Designing a minibinder against a HupH domain protein

The target is the HupH hydrogenase expression protein C-terminal domain-containing protein from Chromatiaceae.

Target sequence: MTSLSDIPVLAPRGEPLPGESPVVSAVLNQVMELLAQFLASGTAAALDLRRVPRMDAATYQQLKDALSTGEVTATVAADVRVEISETQYPGVWWVTHRNERGDIVTELIEVTEVPAILKSHVADMRAGLQRLEQALALPSSREGTPAPA

Starting binder sequence: GFVLPDGEVIRASLAREGDTVYVLAFLNPEYEYYVDENGNIDEELLRSKLRKAVKKEYPDYKSFDIDFVEYYEQ

Computed backbone of the complex, before any changes:
């Protein structure tokens, strides 16, 4: 039987699609390889889009259009705003970090089941438990605090 | 992966357009590559070695553009 790991490291493909930037082609080929790697070994990876050379506005938009959108979006609204968008390829995520001025400070293509920033950190969960325990232990606080509407 | 003349393997993707071969090499900062005297990745040396390997594979092309980008594994 043929192993799924037998996807060949093929000779370079033919000409790029008409109108496709070679930068976009190269990034998409790597995203394909990273997704295959995740399926084979569970290894997650990320590409730093801000460090891709020759990424002018048209090339950036072409890459974004090629990955398109999928079913999941999320926003983390903290000190830094993080916008997460699943692409049309499950497991491939477009992740944008913005500062308070709205400038992009980091932008990634992340290949994984769920971007790590969406997971609650255990230390934060412990702090949350302590806050909840304190709220439940203060009878006068509970009596003086009306139930939310 | 792409095999350099000295046998080292580097992760890369390429695209051909007109008379140019464009190569995007992917560097994981946690890997050991050729380093300069300060311990930084010697991109100039890597570019030279990669250009030679790509030119050997695609001898009919006039131009070889090589860029580097970081990738990270978890």

All structures and effects on binding described here are computed predictions, not laboratory measurements.

1. Binder L24, on strand 4, rests against A26 in a target helix. Does the L24K variant show enhanced predicted affinity over the starting design? No, greatly diminished. No reliable bound arrangement emerges, probably because a charged lysine is costly to bury against a nonpolar alanine. The starting sequence remains the working design.

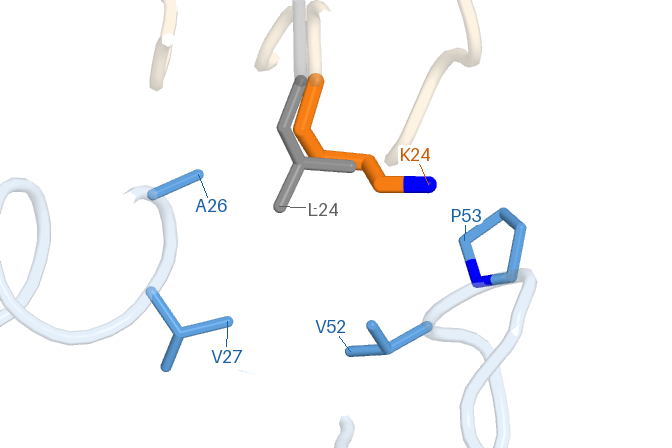
L24K overlaid on the earlier pose, with the old side chain gray, the new one orange, and target A26, V27, V52 and P53 blue. Each close-up shows one of several predicted models, with close polar atoms joined by dashes; the description keeps to bonds found in a majority of the models.

2. Binder A15, on strand 3, lies against target P22. Would the A15K variant be expected to bind less well than the working design? Yes, much weaker binding is predicted. The binder can no longer be placed with confidence, which suggests that a site suited to a methyl group cannot accommodate a long, charged chain.

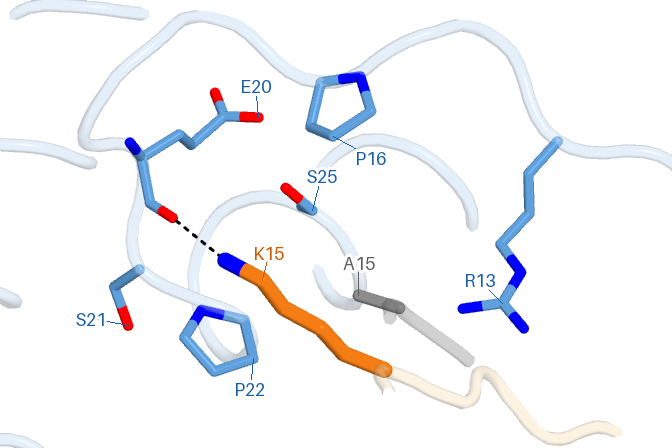
A15K among target R13, P16, E20 and P22.

3. Binder Y71, on strand 5, only grazes target A46 and L47. How would Y71E change the modelled interaction? It likely wouldn't, and tyrosine stays. The glutamate hydrogen-bonds to target Q30 and meets target L34 and L47, but binder R11 loses its packing against target Q30 and its hydrogen bond to target Q37. Gains and losses may cancel.

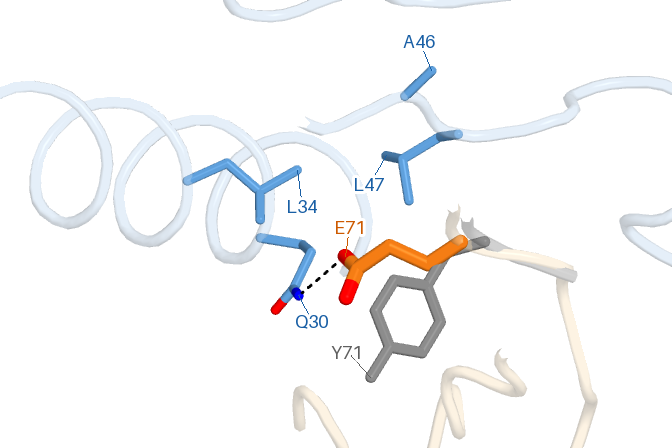
Y71E with target Q30, L34, A46 and L47.

4. In the binder's loops, R11 hydrogen-bonds to target Q30 and Q37, while Y58 has no lasting contact. Would adopting R11K+Y58V improve predicted binding? No, it's a lateral change, and neither swap is kept. Lysine retains only the bond to target Q37, and in a shifted pose binder V69 reaches target L47, perhaps making up the difference.

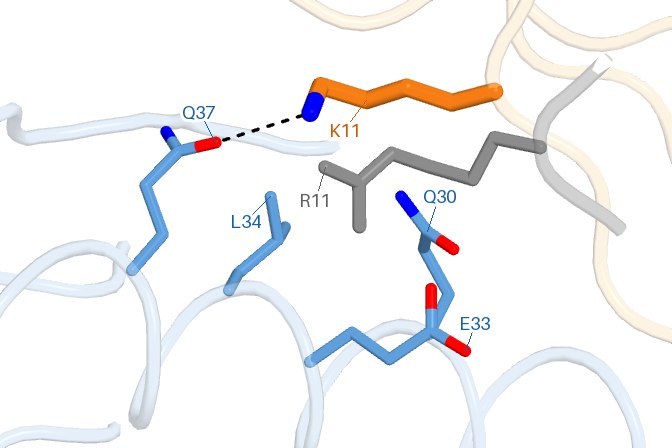
R11K beside target Q30, E33, L34 and Q37.

5. Binder L14, on strand 3, brushes target P12 and N29, and binder F68, on strand 5, brushes target R51 and P53. Is L14R+F68D predicted to be a stronger binder? No, a far weaker one, with no dependable pose. Putting charges in place of hydrophobic strand residues may disturb the binder's own fold, though neither swap can be blamed alone.

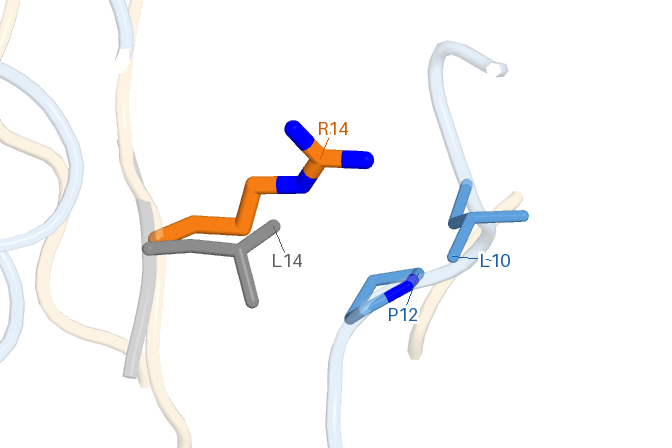
L14R overlaid on the earlier pose, near target L10 and P12.

6. Binder S13, on strand 3, touches target A26 and hydrogen-bonds to its backbone. Does S13Y show enhanced computed affinity over the working design? Yes, greatly enhanced, and it becomes the working design. Tyrosine spreads across target R13, A26, N29 and Q30, hydrogen-bonding to Q30. The pose shifts, and binder E17 gains a salt bridge to target R54. Binder E70 gives up a backbone hydrogen bond with target D48 but also escapes its like charge. The ring probably helps by covering helix surface beyond serine's reach.

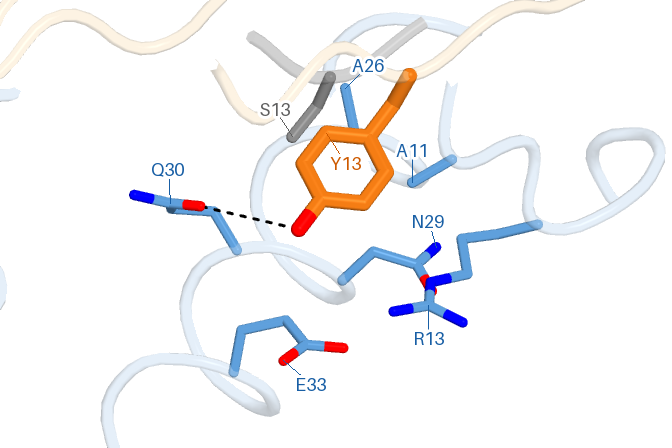
S13Y with target R13, A26, N29 and Q30.

7. G1, at the binder's amino terminus, skims target V9, L10 and A11. Would G1M be expected to bind less well than the working design? No; better binding is predicted, and the swap is carried forward. The pose shifts, yet methionine makes only glancing contact with target I7 and P8, so the contacts leave the gain unexplained.

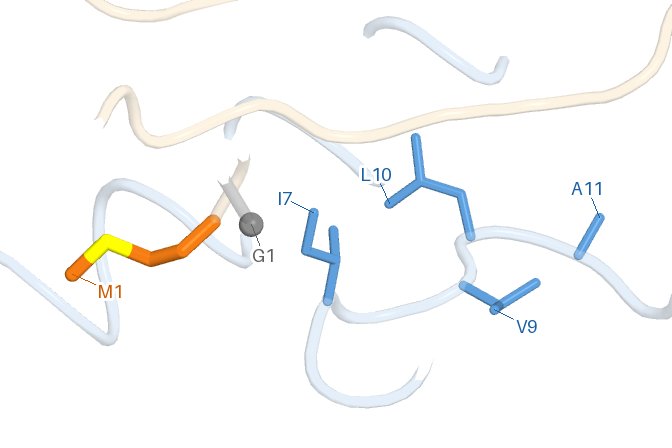
G1M near target I7, V9, L10 and A11.

8. Binder D67, on strand 5, sits against P53 in a target loop. How would D67F change the predicted interaction? It would weaken it severely. Phenylalanine covers target P53 and R54, but binder E17 loses its salt bridge to R54, and binder L24 and F26 lose touch with target P53 and V27, respectively. A bulky neutral ring may suit this positively charged loop less well than a small acid does.

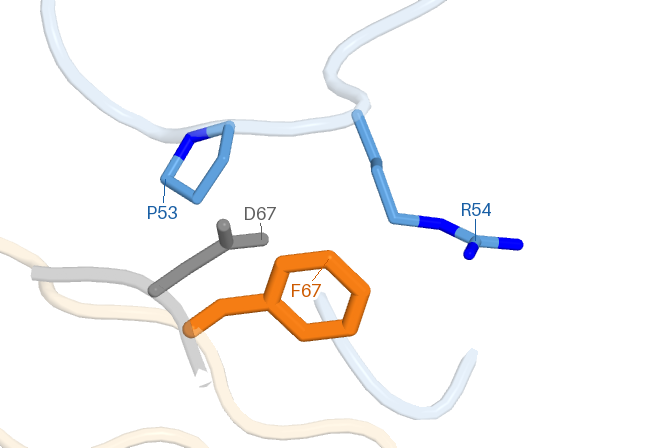
D67F beside target P53 and R54.

9. Binder E57, in helix 1, scarcely reaches target L4, while binder Y71 now leans on target L34. Would moving to E57Q+Y71H improve expected binding? No, it's a large setback. Glutamine finds no steady partner, and histidine still meets target L34. The pose shifts, parting binder F26 from target V27 and breaking a hydrogen bond from binder E73 to target Q37. These losses may matter, but cannot be assigned to either swap.

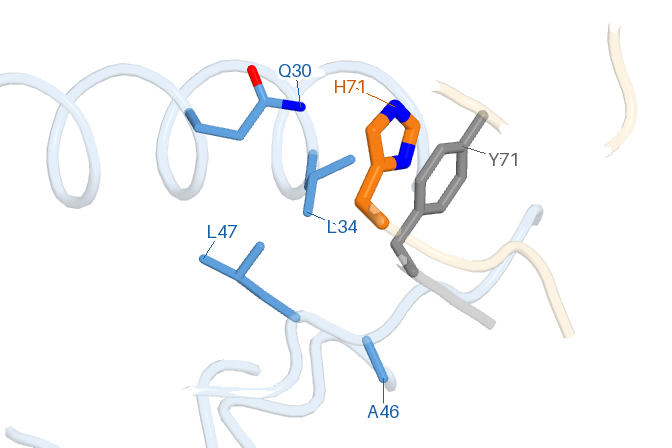
Y71H with target Q30, L34, A46 and L47.

10. Binder R11 now lies against target E33, and binder L14 grazes target V9 and L10. Is R11Y+L14P a stronger binder in the prediction? Yes, stronger, and both swaps join the working design. Tyrosine keeps the contact with target E33, proline just reaches target E15, and binder D65 loses its salt bridge to target R54. Nothing here clearly explains the gain or shows which swap supplies it.

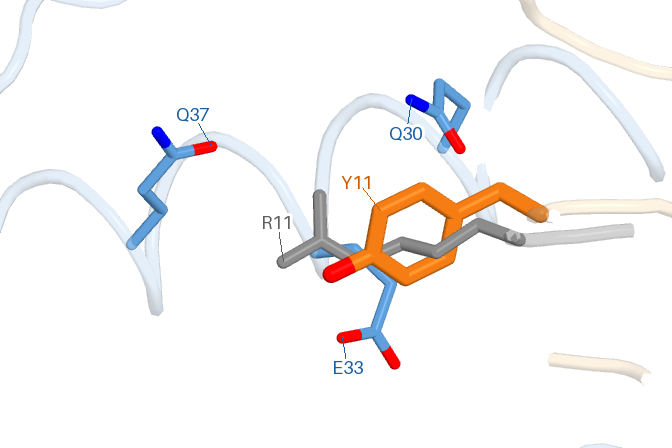
R11Y beside target Q30, E33 and Q37.

11. Binder R16, on strand 3, lies along target E15 and forms a salt bridge with it, while binder F68 brushes target P53. Does R16Y+F68I show enhanced modelled affinity? No, diminished. Tyrosine only skims target E15, isoleucine makes no lasting contact, and binder Y58 loses its hydrogen bond to E15. A looser hold on that target loop is a plausible cause, although F68I may contribute.

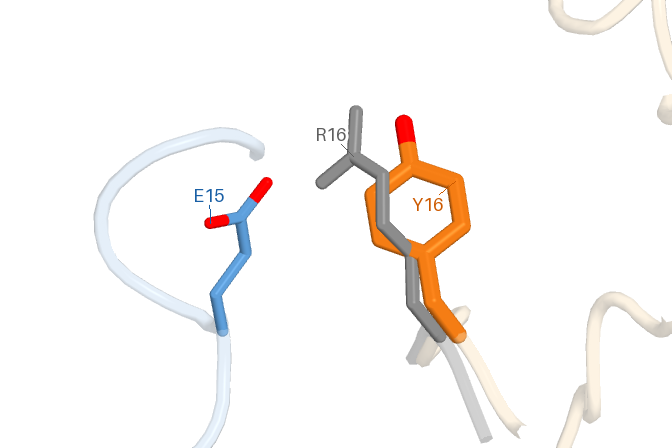
R16Y next to target E15.

12. Binder F26, on strand 4, nestles among target A26, V27, Q30 and L47. Would F26L be expected to bind less well than the working design? Yes, far weaker binding is predicted, and no trustworthy pose is found. Leucine is also hydrophobic, so the site seems to need the size and flat shape of the ring as well.

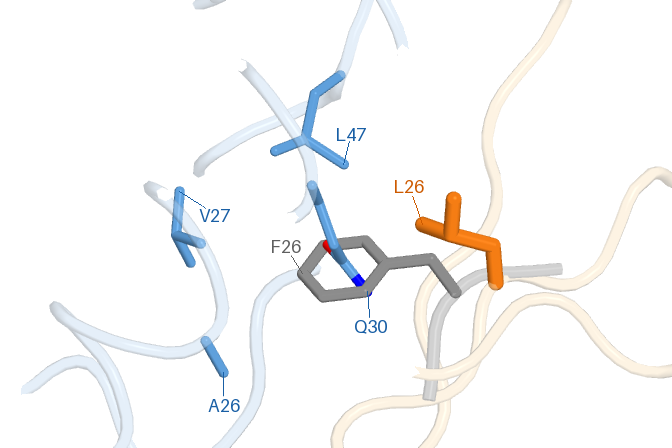
F26L among target A26, V27, Q30 and L47.

13. The same binder F26 spans the target's helix, at A26, V27 and Q30, and its strand, at L47. How would F26S change the computed interaction? It would weaken it drastically, leaving the binder's placement uncertain. Small, polar serine presumably leaves this largely nonpolar patch uncovered.

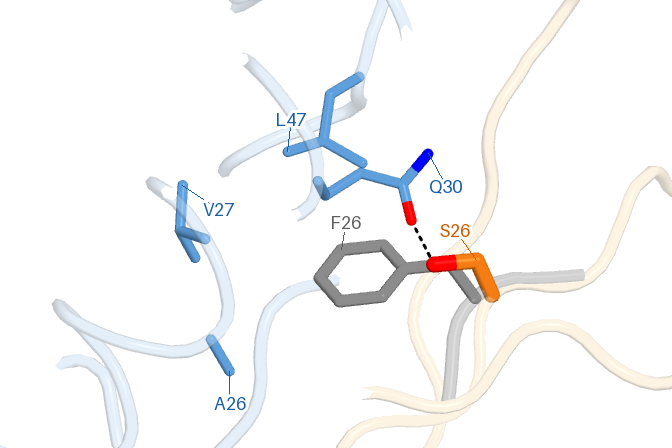
F26S with target A26, V27, Q30 and L47.

14. Binder R16 still pairs with target E15. Would trading the working design for R16G improve predicted binding? No, it's a major setback. Glycine has no stable contact, binder Y58 loses its hydrogen bond to target E15, and binder A15 leaves target P16. In the shifted pose, binder D65 and D67 gain salt bridges to target R54, apparently too little to offset releasing the target's E15 loop. Glycine's flexibility may also loosen the strand.

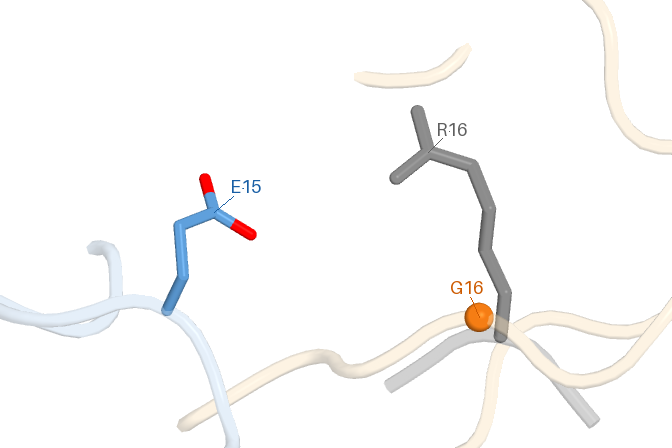
R16G next to target E15.

15. Binder R16 has its salt bridge to target E15, and the binder's terminal Q74 touches target A44, sharing a backbone hydrogen bond. Is R16M+Q74Y expected to be a stronger binder? No, it is predicted to bind about as well, and it is not adopted. Methionine merely grazes target E15, but binder Y58 keeps its bond there. The new tyrosine preserves the A44 contacts, meets target A45 and hydrogen-bonds to target E110. Either these additions offset the missing salt bridge, or the bridge matters little while binder Y58 holds on.

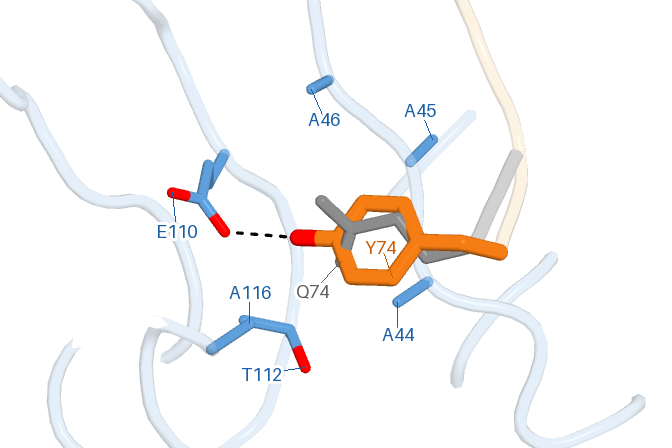
Q74Y near target A44, A45, A46 and E110.

16. Binder F26 presents an unsubstituted ring to target A26, V27, Q30 and L47. Does F26Y show enhanced predicted affinity? No, sharply diminished, and no convincing complex results. Tyrosine adds only a hydroxyl, which probably finds either no room or no hydrogen-bond partner. Together with the leucine and serine variants, this suggests a close fit to phenylalanine.

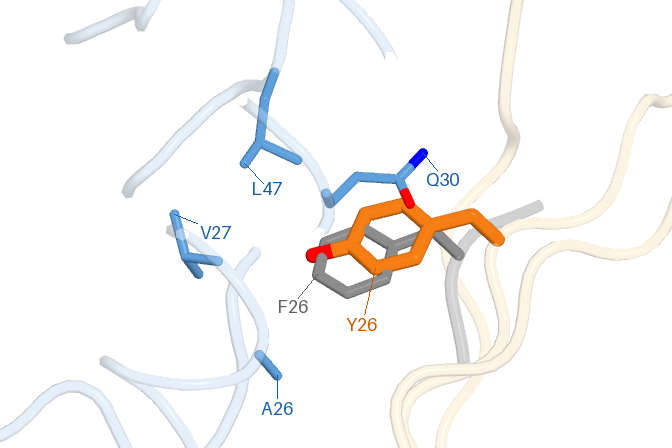
F26Y overlaid on the earlier pose, with target A26, V27, Q30 and L47.

17. Binder A15 now touches both target P16 and P22. How would A15S change the modelled interaction? Probably not noticeably, so alanine stays. Serine retains only target P16, while binder Y11 reaches target Q30 and binder D65 regains its salt bridge to target R54. Set beside the earlier lysine, this suggests that the position accepts some polarity if the side chain is small.

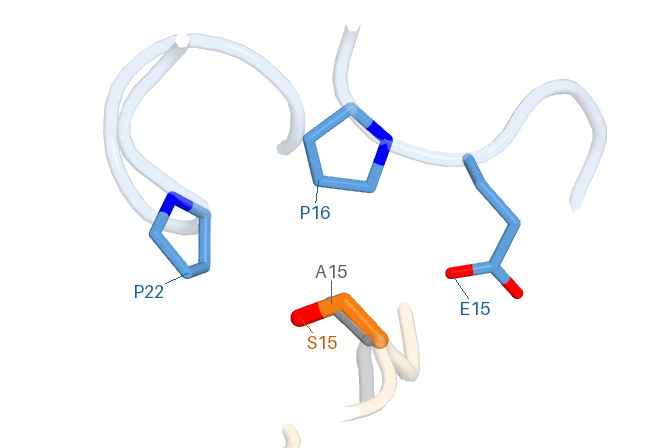
A15S beside target E15, P16 and P22.

18. Binder D67 still rests on target P53, in a working design that now includes R11Y+L14P. Would D67F be expected to bind less well in this setting? Yes, weaker binding is predicted, though the drop is smaller than before. The ring again covers target P53 and R54, and binder V69 reaches P53, but binder A15 loses target P22. Removing a negative charge near target R54 could explain both results, even without a direct salt bridge to lose.

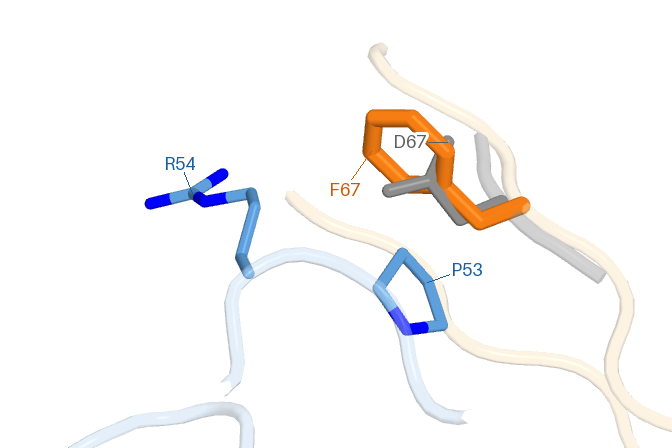
D67F with target P53 and R54.

19. Binder L24 contacts target A26 and P53, while binder E57 skims target L10. Would switching to L24F+E57Q improve computed binding? No, it's a large setback. Phenylalanine additionally reaches target P22, V23 and R54, and glutamine still skims L10. Binder D65 and D67 replace binder E17 in pairing with target R54, and binder Y58 loses its bond to target E15. The larger ring may crowd the interface, but both variants containing E57Q fare badly, so that swap could be responsible.

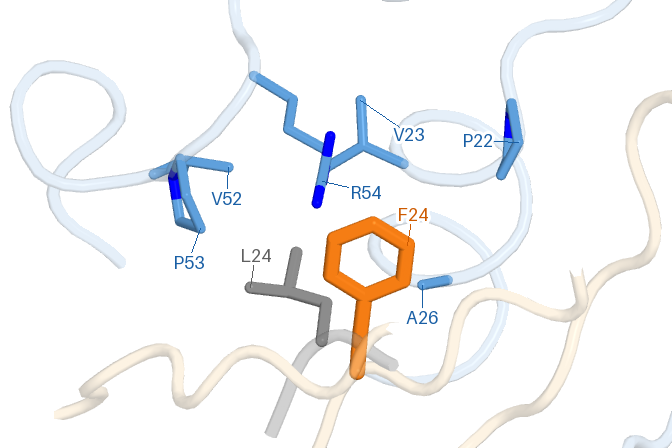
L24F among target P22, V23, A26, P53 and R54.

The best design overall carries G1M+R11Y+S13Y+L14P. It is predicted to bind far better than the starting design, with a confidently modelled interface.

Final binder sequence: MFVLPDGEVIYAYPAREGDTVYVLAFLNPEYEYYVDENGNIDEELLRSKLRKAVKKEYPDYKSFDIDFVEYYEQ

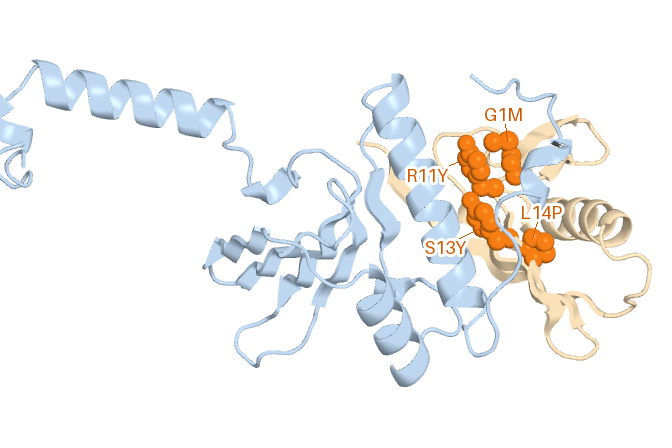
The whole final complex, with the target pale blue, the binder pale orange and the side chains that differ from the start as orange spheres.

The predictions favor a binder whose sheet covers the target helix around A26 and Q30, while binder Y72 and Q74 make backbone hydrogen bonds to target A46 and A44. At binder position 13 they favor tyrosine, which offers that helix both a broad ring and a hydrogen bond. At binder position 26 they favor phenylalanine over leucine, serine or tyrosine. Nearby, binder position 15 suits a small residue, and position 24 a hydrophobic one, with leucine the best supported.

Around this center, the predictions favor polar partners for the target's charged loops: binder R16 and Y58 at target E15, and the binder's acidic E17 and D67 near target R54. Binder M1 and the pair Y11 and P14 are also favored, for reasons the contacts do not reveal.

The predictions argue against lysine at binder positions 15 and 24, glycine at 16 and phenylalanine at 67. They also disfavor L14R+F68D, R16Y+F68I, E57Q+Y71H and L24F+E57Q, though only as pairs. Added bulk appears worthwhile where it covers open target surface, and risky where it displaces the binder's hold on those loops.